# Side-chain replacements in a nanobody against Enterocin A Immunity

The target was the Enterocin A Immunity protein: MKDIKILKTQYQILLDNLIHYGDKSNIPQIQTIKYILNLLDSNPDMTQIKTMNESLYPPRGGLGEFYVWDDDYDKRIDLNEPIDKAKSITWEILMKD

The starting nanobody, numbered sequentially rather than by an antibody scheme, was: EVQLVESGGGLVQAGGSLRLSCAASGSIPEILAMGWYRQAPGKQRVVVASITTRGAAVYSNSVKGRFTISRDNAKNTVYLQMNSLKPEDTAVYYCWLKDEYLDDYWGQGTQVTVSS

Folding the sequences together gives this model.
């Protein structure tokens, strides 16, 4: 399915950025995204993936507060644009059902 | 017990090239990424390039198009090909590794000096 391929791409973007720029507080998000990617490769259950995606955004911390900081405003926007898009695209696809 | 050994630094004229390598050894947890940072005299250590185990690379804007990071997963080794070197690239270059626990490990550094 086209949606599964899009989800794989966007979760991989989130995972790569968490690996490059994240810290120990992001370990739960890294683990959850690795698990989501495995489900998308094998036997995707969109209800389960939606629930797991929601868990990435706790009231404090998580992906909702994950931001790559840079003193240079233009660099900061460039670094965060793919992260913000990946958050948005994954959410939009999973909210369809 | 992680050991990072850098090699390939030295003196080169502007416009020249160098290739850095860094091998990781010892009791290594699962590696998530390896890369290079640099520290110029009187400045803070800053990222140059990093690459995840699956091959996703990021570069600082000052080196994009001139430097290429690559890795050999079988050897736990990361490489930095540095082309079109400028005097502003003069720094101590540090190998860096991030493991599955998001712990950071650093090499001792190798001096790169680019003369005019």
């Amino acid at each position: 399915m086209k949606d599964i391929k899009i989800l794989k791409t966007q979760y991989q973007i989130l995972l790569d950025n968490l690996i490059h720029y994240g810290d120990k507080s992001n370990i739960p998000q890294i683990q959850t995204i690795k698990y989501i990617l495995n489900l998308l490769d094998s036997n995707p259950d969109m209800t389960q993936i939606k629930t797991m995606n929601e868990s990435l955004y706790p009231p404090r911390g998580g992906l909702g507060e994950f931001y790559v900081w840079d003193d240079d405003y233009d660099k900061r926007i460039d670094l965060n644009e793919p992260i913000d898009k990946a958050k948005s695209i994954t959410w939009e696809i999973l909210m369809k059902d | 017990e992680v050991q990072l050994v850098e090699s390939g630094g030295g003196l080169v004229q502007a416009g020249g090239s160098l290739r850095l390598s860094c091998a990781a050894s010892g009791s290594i947890p699962e590696i998530l990424a390896m890369g290079w940072y640099r520290q110029a005299p009187g400045k803070q250590r800053v990222v140059v390039a990093s690459i995840t185990t699956r091959g996703a690379a990021v570069y600082s804007n000052s080196v994009k198009g001139r430097f290429t990071i690559s890795r050999d997963n079988a050897k736990n080794t990361v490489y930095l090909q540095m082309n079109s070197l400028k005097p502003e690239d003069t720094a101590v270059y540090y190998c860096w590794l991030k493991d599955e626990y998001l712990d950071d490990y650093w090499g001792q550094g190798t001096q790169v000096t680019v003369s005019s």

All structures and binding outcomes below came from computational prediction, and none was measured.

## Candidate 1

The first replacement was serine in place of Tyr101, in the binder's CDR3. The tyrosine had made a backbone hydrogen bond to target Lys24.

Serine rendered the binder neither more nor less sticky in the prediction, so the starting design remained the baseline. Ser101 only grazed target Lys24 and Ile27, which suggested that neither the ring nor that hydrogen bond had contributed much.

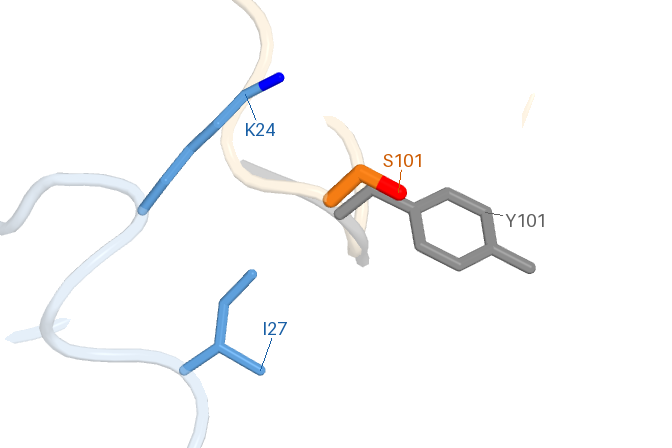
Serine (orange) in place of binder Tyr101 (gray), with target Lys24 and Ile27 in blue. Dashes in these pictures mark polar contacts in a single prediction; the text counts only contacts that most of the models share.

## Candidate 2

Next came methionine in place of Ser50, a CDR2 residue that had hydrogen-bonded to target His20.

Grafting it onto the baseline loosened the predicted grip, and it was dropped. No reliable bound arrangement emerged. Methionine lacks a side-chain hydrogen-bond donor, so it may have been a poor partner for this polar spot.

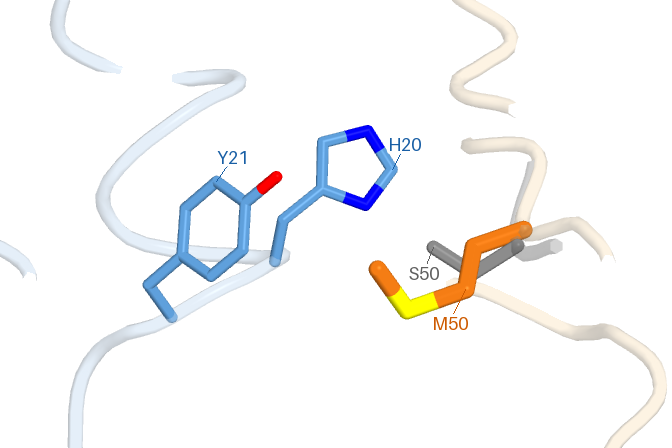
Methionine in place of binder Ser50, with target His20 and Tyr21.

## Candidate 3

This candidate had tyrosine in place of Val58, which had rested against target His20 from CDR2.

With tyrosine adopted, the binder was predicted to bind more loosely, so valine stayed. Tyr58 touched target Asp16 as well as His20, but binder Thr52 lost target Ile19, and the backbone hydrogen bonds from binder Ala56 and Tyr101 disappeared. The large ring probably gained its contact by displacing the rest of the interface.

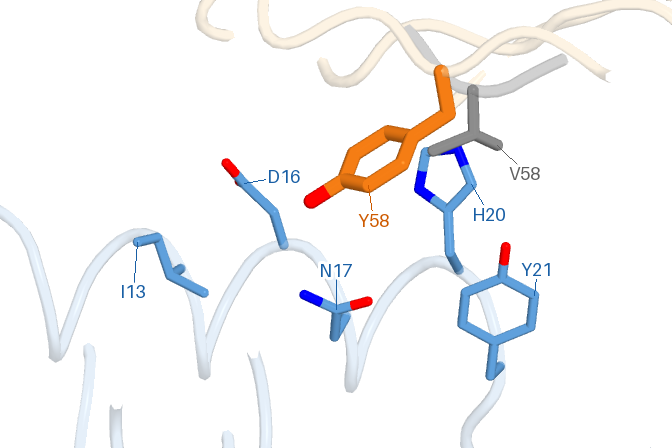
Tyrosine in place of binder Val58, with target residues including Asp16, His20 and Tyr21.

## Candidate 4

Three replacements came together: proline in place of Ile51, glutamate in place of Ala56 and arginine in place of Lys98. In CDR2, Ile51 had hardly reached target His20, while Ala56 had lain against target Asp16 and made a backbone hydrogen bond to His20. In CDR3, Lys98 had hydrogen-bonded to the target backbone at Ile19 and Gly22.

The trio rendered the modelled binder far less sticky and was discarded. It could not be placed on the target with confidence. Proline might have distorted CDR2, or glutamate repelled target Asp16, but no single replacement could be blamed.

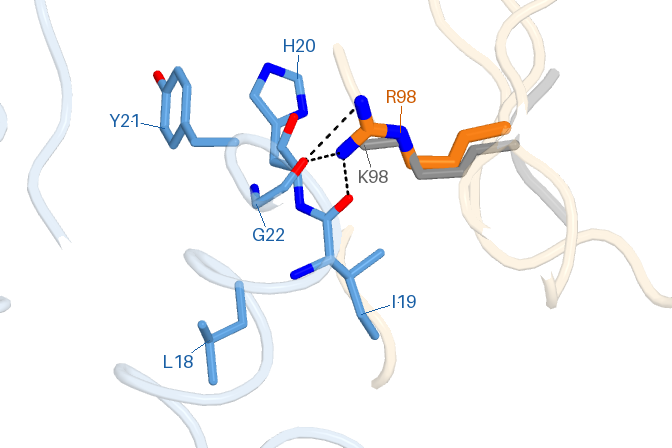
Arginine in place of binder Lys98, with the target stretch from Leu18 to Gly22.

## Candidate 5

In CDR1, proline went in place of Leu32, which had made hydrophobic contact with target Ile19.

Adding it to the baseline weakened the computed grip, so leucine was retained. Pro32 still met Ile19, but binder Thr52 no longer did, and binder Tyr101 lost its hydrogen bond to target Lys24. Proline's constrained backbone may have shifted how the neighbouring loops sat.

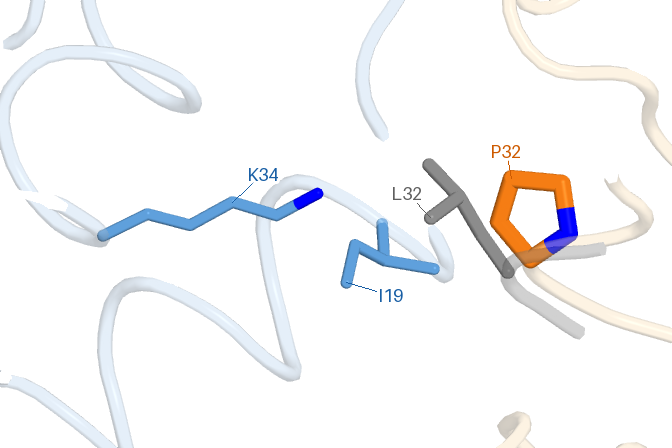
Proline in place of binder Leu32, with target Ile19 and Lys34.

## Candidate 6

Here the binder carried isoleucine in place of Tyr101, whose backbone had hydrogen-bonded to target Lys24.

Once isoleucine was in, the binder was predicted to bind about as before, and the baseline stood. The hydrogen bond survived, as backbone bonds often do when a side chain changes. With tyrosine, serine and isoleucine faring alike, this side chain appeared to matter little.

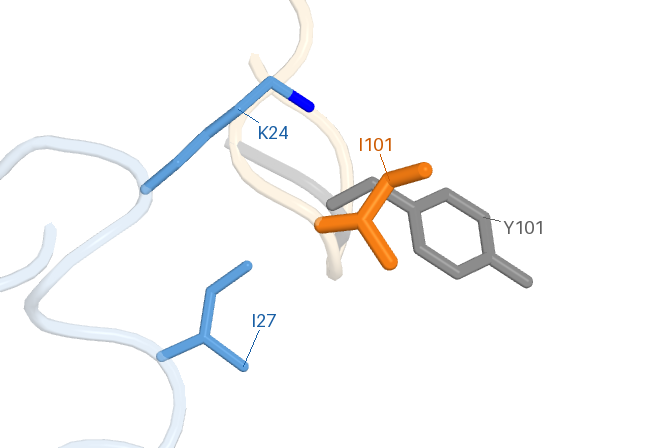
Isoleucine in place of binder Tyr101, with target Lys24 and Ile27.

## Candidate 7

Aspartate in place of Lys98 reversed a charge in CDR3. The lysine had donated hydrogen bonds to the backbone of target Ile19 and Gly22.

The reversal made the binder less sticky in the prediction and was not kept. There was no trustworthy complex to inspect. Backbone carbonyls need a donor, which lysine supplies and a carboxylate does not, and that was a plausible cause.

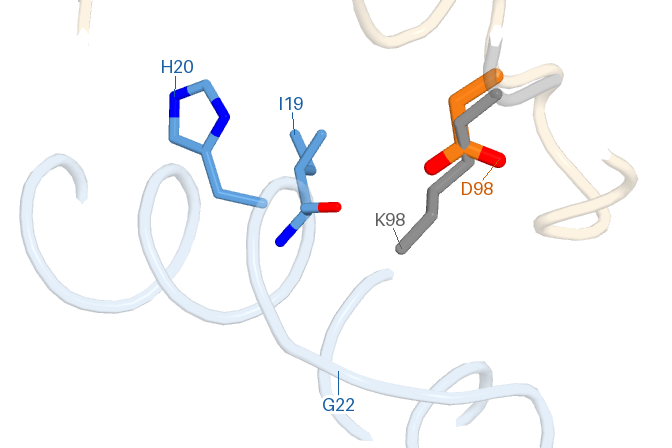
Aspartate in place of binder Lys98, with target Ile19, His20 and Gly22.

## Candidate 8

This candidate put lysine in place of Ser50, the CDR2 hydrogen-bond partner of target His20.

Grafting lysine onto the baseline improved its predicted grip, and this became the new baseline. Lys50 lay against His20 and hydrogen-bonded to its backbone. Binder Glu30 gained a salt bridge to target Lys34, and binder Thr52 gained packing and a hydrogen bond with target Asp16. In exchange, binder Arg54 lost its salt bridge to Asp16, and binder Lys98 its bond to target Gly22.

Since methionine is also long and had fared worse, the benefit probably depended on having a donor at the tip of the side chain.

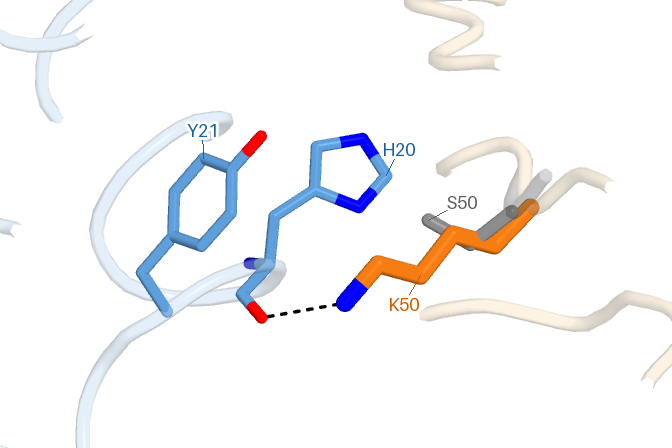
Lysine in place of binder Ser50, with target His20 and Tyr21.

## Candidate 9

One position along CDR2, phenylalanine went in place of Ile51, which had only brushed target His20.

With this replacement, the binder was expected to bind far more loosely, and isoleucine stayed. No dependable binding geometry was found, and the old contact was too slight to explain the drop. This position usually faces a nanobody's core, so the ring may have disturbed the support beneath CDR2.

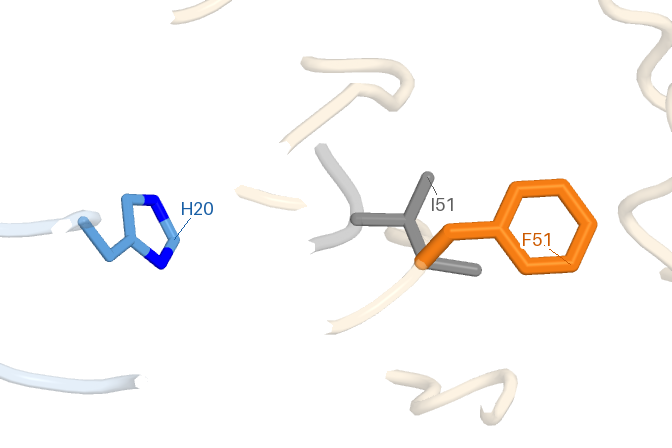
Phenylalanine in place of binder Ile51, with target His20.

## Candidate 10

Isoleucine in place of Leu32 swapped one isomer for another where CDR1 had leaned on target Ile19.

The swap left the modelled binder less sticky and was set aside. Ile32 still touched Ile19, so the contacts offered no explanation. Branching next to the backbone may have suited the loop less well.

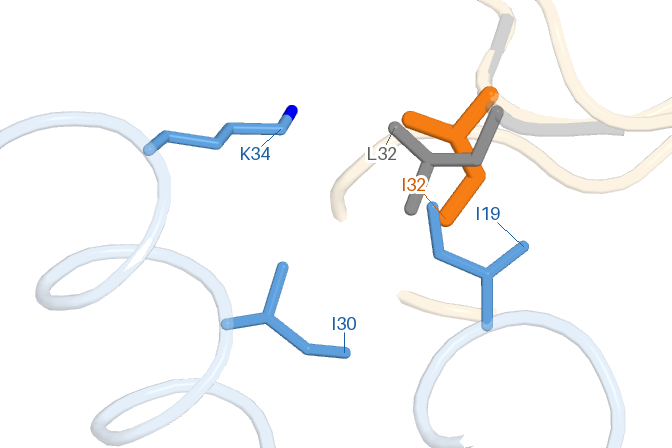
Isoleucine in place of binder Leu32, with target Ile19, Ile30 and Lys34.

## Candidate 11

This candidate combined aspartate in place of Leu32, histidine in place of Thr52 and tyrosine in place of Asp103, one in each CDR. Leu32 had touched target Ile19. Thr52 had nestled among target Asp16, Ile19 and His20, hydrogen-bonding to Asp16, and Asp103 had formed a salt bridge with target Lys24.

Putting all three onto the baseline greatly loosened its predicted grip, and none was carried forward. The binder's placement became uncertain. A charge beside a hydrophobic residue, crowding at position 52 and removal of the bridging carboxylate were all possible causes, and they could not be separated.

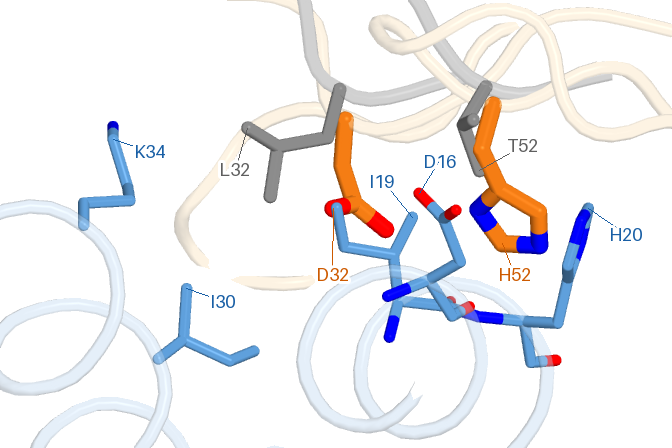
Histidine in place of binder Thr52 and aspartate in place of Leu32, laid onto the earlier design's pose, with target Asp16, Ile19, His20, Ile30 and Lys34.

## Candidate 12

In CDR2, serine went in place of Arg54. In the baseline, the arginine had rested against target Gln12.

Once serine was adopted, the binder was predicted to bind far more tightly, and it became the baseline, with Lys50 retained. Ser54 kept the Gln12 contact and added a hydrogen bond to target Asp16. A short hydroxyl side chain probably served this helix surface better than a long, flexible arginine that had already lost its salt bridge.

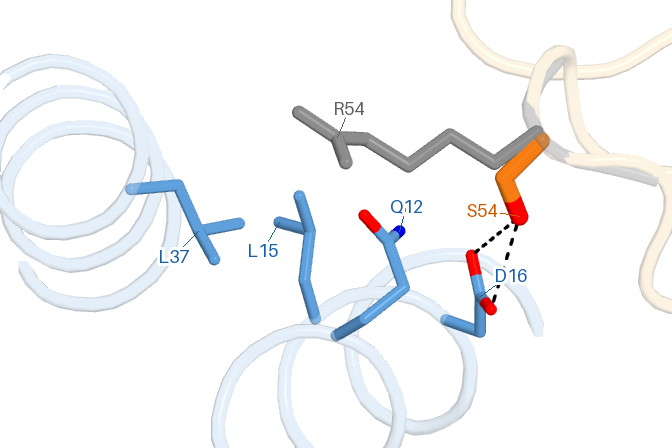
Serine in place of binder Arg54, with target Gln12, Leu15, Asp16 and Leu37.

## Candidate 13

Next was isoleucine in place of Ala56, the CDR2 residue that had sat against target Asp16 with its backbone hydrogen-bonded to target His20.

Isoleucine rendered the binder far less sticky in the prediction, so alanine remained. Both interactions persisted, leaving the result unexplained by contacts alone. A bulky hydrophobic group may have fitted poorly so close to the target's carboxylate.

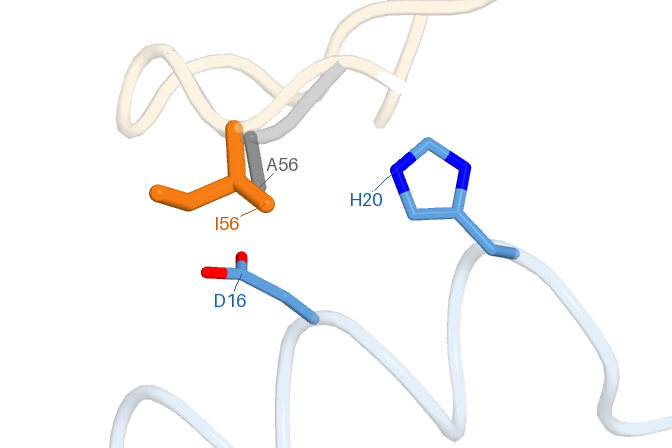
Isoleucine in place of binder Ala56, with target Asp16 and His20.

## Candidate 14

The binder received isoleucine in place of Val58, serine in place of Tyr101 and phenylalanine in place of Leu102. Val58 had touched target His20, and Tyr101 had made its backbone bond to target Lys24. Leu102, in CDR3, had covered target Asp23, Lys24, Ile27 and Ile30.

Grafting the set onto the baseline strengthened the computed grip, and all three were carried forward. Ile58 reached target Tyr21 as well as His20, and Phe102 added target Gly22 to leucine's contacts. Ser101 only skimmed target Lys24 and Ile27. Serine alone had been neutral earlier, so fuller packing at 58, 102 or both was the likelier source of the gain.

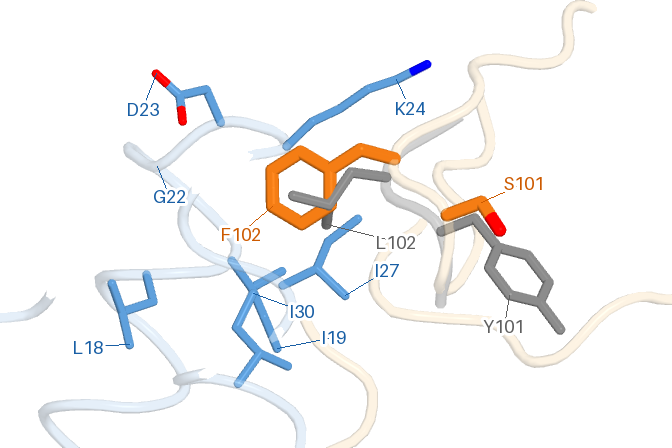
Phenylalanine in place of binder Leu102 and serine in place of Tyr101, with target residues including Gly22, Asp23, Lys24, Ile27 and Ile30.

## Candidate 15

This candidate had valine in place of Thr52, phenylalanine in place of Glu100 and tryptophan in place of Asp103. Thr52 had hydrogen-bonded to target Asp16 while touching it, Ile19 and His20. In CDR3, Glu100 had scarcely met target Ile27, and Asp103 had paired with target Lys24.

With these in place, the binder was predicted to bind more loosely, and the baseline stood. Val52 kept the packing but had no hydroxyl for the hydrogen bond. Phe100 stayed marginal, Trp103 found no consistent contact, and binder Ser54 lost a hydrogen bond it had by then formed to target Gln12. The lost polar interactions probably mattered, though their individual shares were unknown.

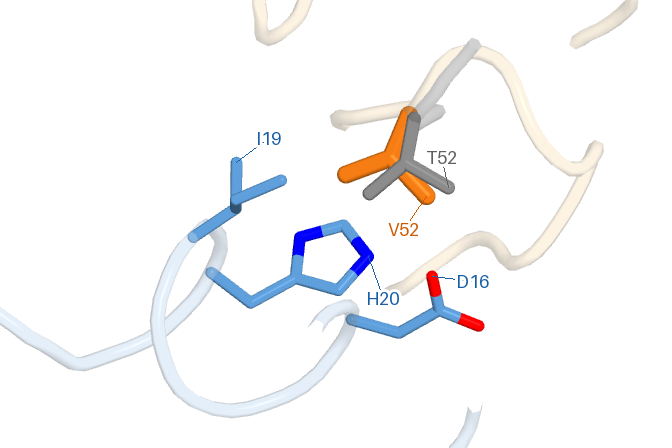
Valine in place of binder Thr52, with target Asp16, Ile19 and His20.

## Candidate 16

Alanine went in place of Phe102, the CDR3 residue that had spanned target Gly22, Asp23, Lys24, Ile27 and Ile30.

This made the modelled binder less sticky, so phenylalanine was kept. Ala102 reached only target Lys24 and Ile27. Binder Leu32 picked up target Ile30, apparently without making up for the missing ring, so the patch seemed to favor a large hydrophobic side chain.

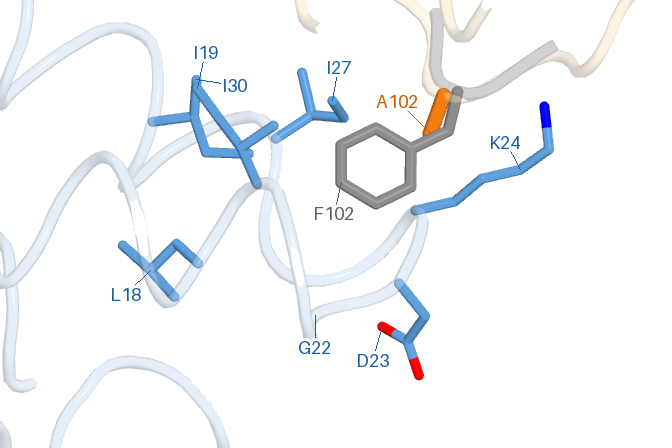
Alanine in place of binder Phe102, with target residues including Gly22, Asp23, Lys24, Ile27 and Ile30.

## Candidate 17

In CDR1, phenylalanine went in place of Leu32, which had lain against target Ile19.

Adding it left the predicted grip essentially unchanged, and the baseline kept leucine. Phe32 touched target Ile30 as well as Ile19, so there seemed to be room for a ring but no net reward for the extra contact.

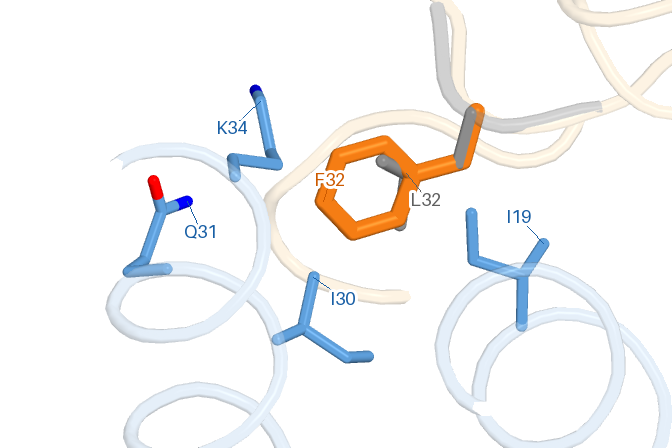
Phenylalanine in place of binder Leu32, with target Ile19, Ile30, Gln31 and Lys34.

## The resulting design

Candidate 14 was the best overall, differing from the start by Lys50, Ser54, Ile58, Ser101 and Phe102. It was predicted to bind far better than the starting nanobody, with a confidently modelled interface.

Its sequence was: EVQLVESGGGLVQAGGSLRLSCAASGSIPEILAMGWYRQAPGKQRVVVAKITTSGAAIYSNSVKGRFTISRDNAKNTVYLQMNSLKPEDTAVYYCWLKDESFDDYWGQGTQVTVSS

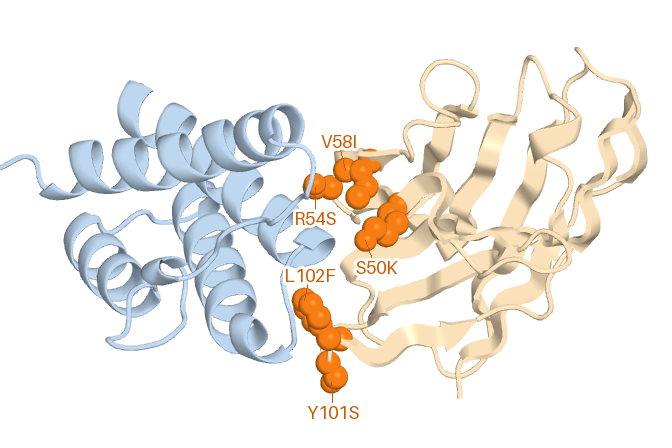
The whole final complex, with the target in pale blue, the binder in pale orange and the side chains that differ from the start as orange spheres.

## What this target wanted from a binder

Along the target helix from Gln12 to Tyr21, the predictions favored hydrogen-bond donors of suitable length. Binder Thr52 and Ser54 offered short hydroxyl side chains to target Asp16, while binder Lys50 and Lys98 reached the target backbone at His20 and Ile19, respectively. Alanine suited binder position 56, and valine or isoleucine suited 58.

They also favored a large hydrophobic residue at binder position 102, over the target's Gly22–Asp23 loop and the following helix, and leucine or phenylalanine at 32, against target Ile19. Salt bridges from binder Glu30 to target Lys34 and from binder Asp103 to target Lys24 completed the interface, though neither was tested alone. Binder position 101 tolerated everything tried.

On the binder, the predictions argued against methionine at 50, aspartate at 98, proline or isoleucine at 32, tyrosine at 58 and especially isoleucine at 56. They also favored leaving Ile51 alone, even though it hardly met the target.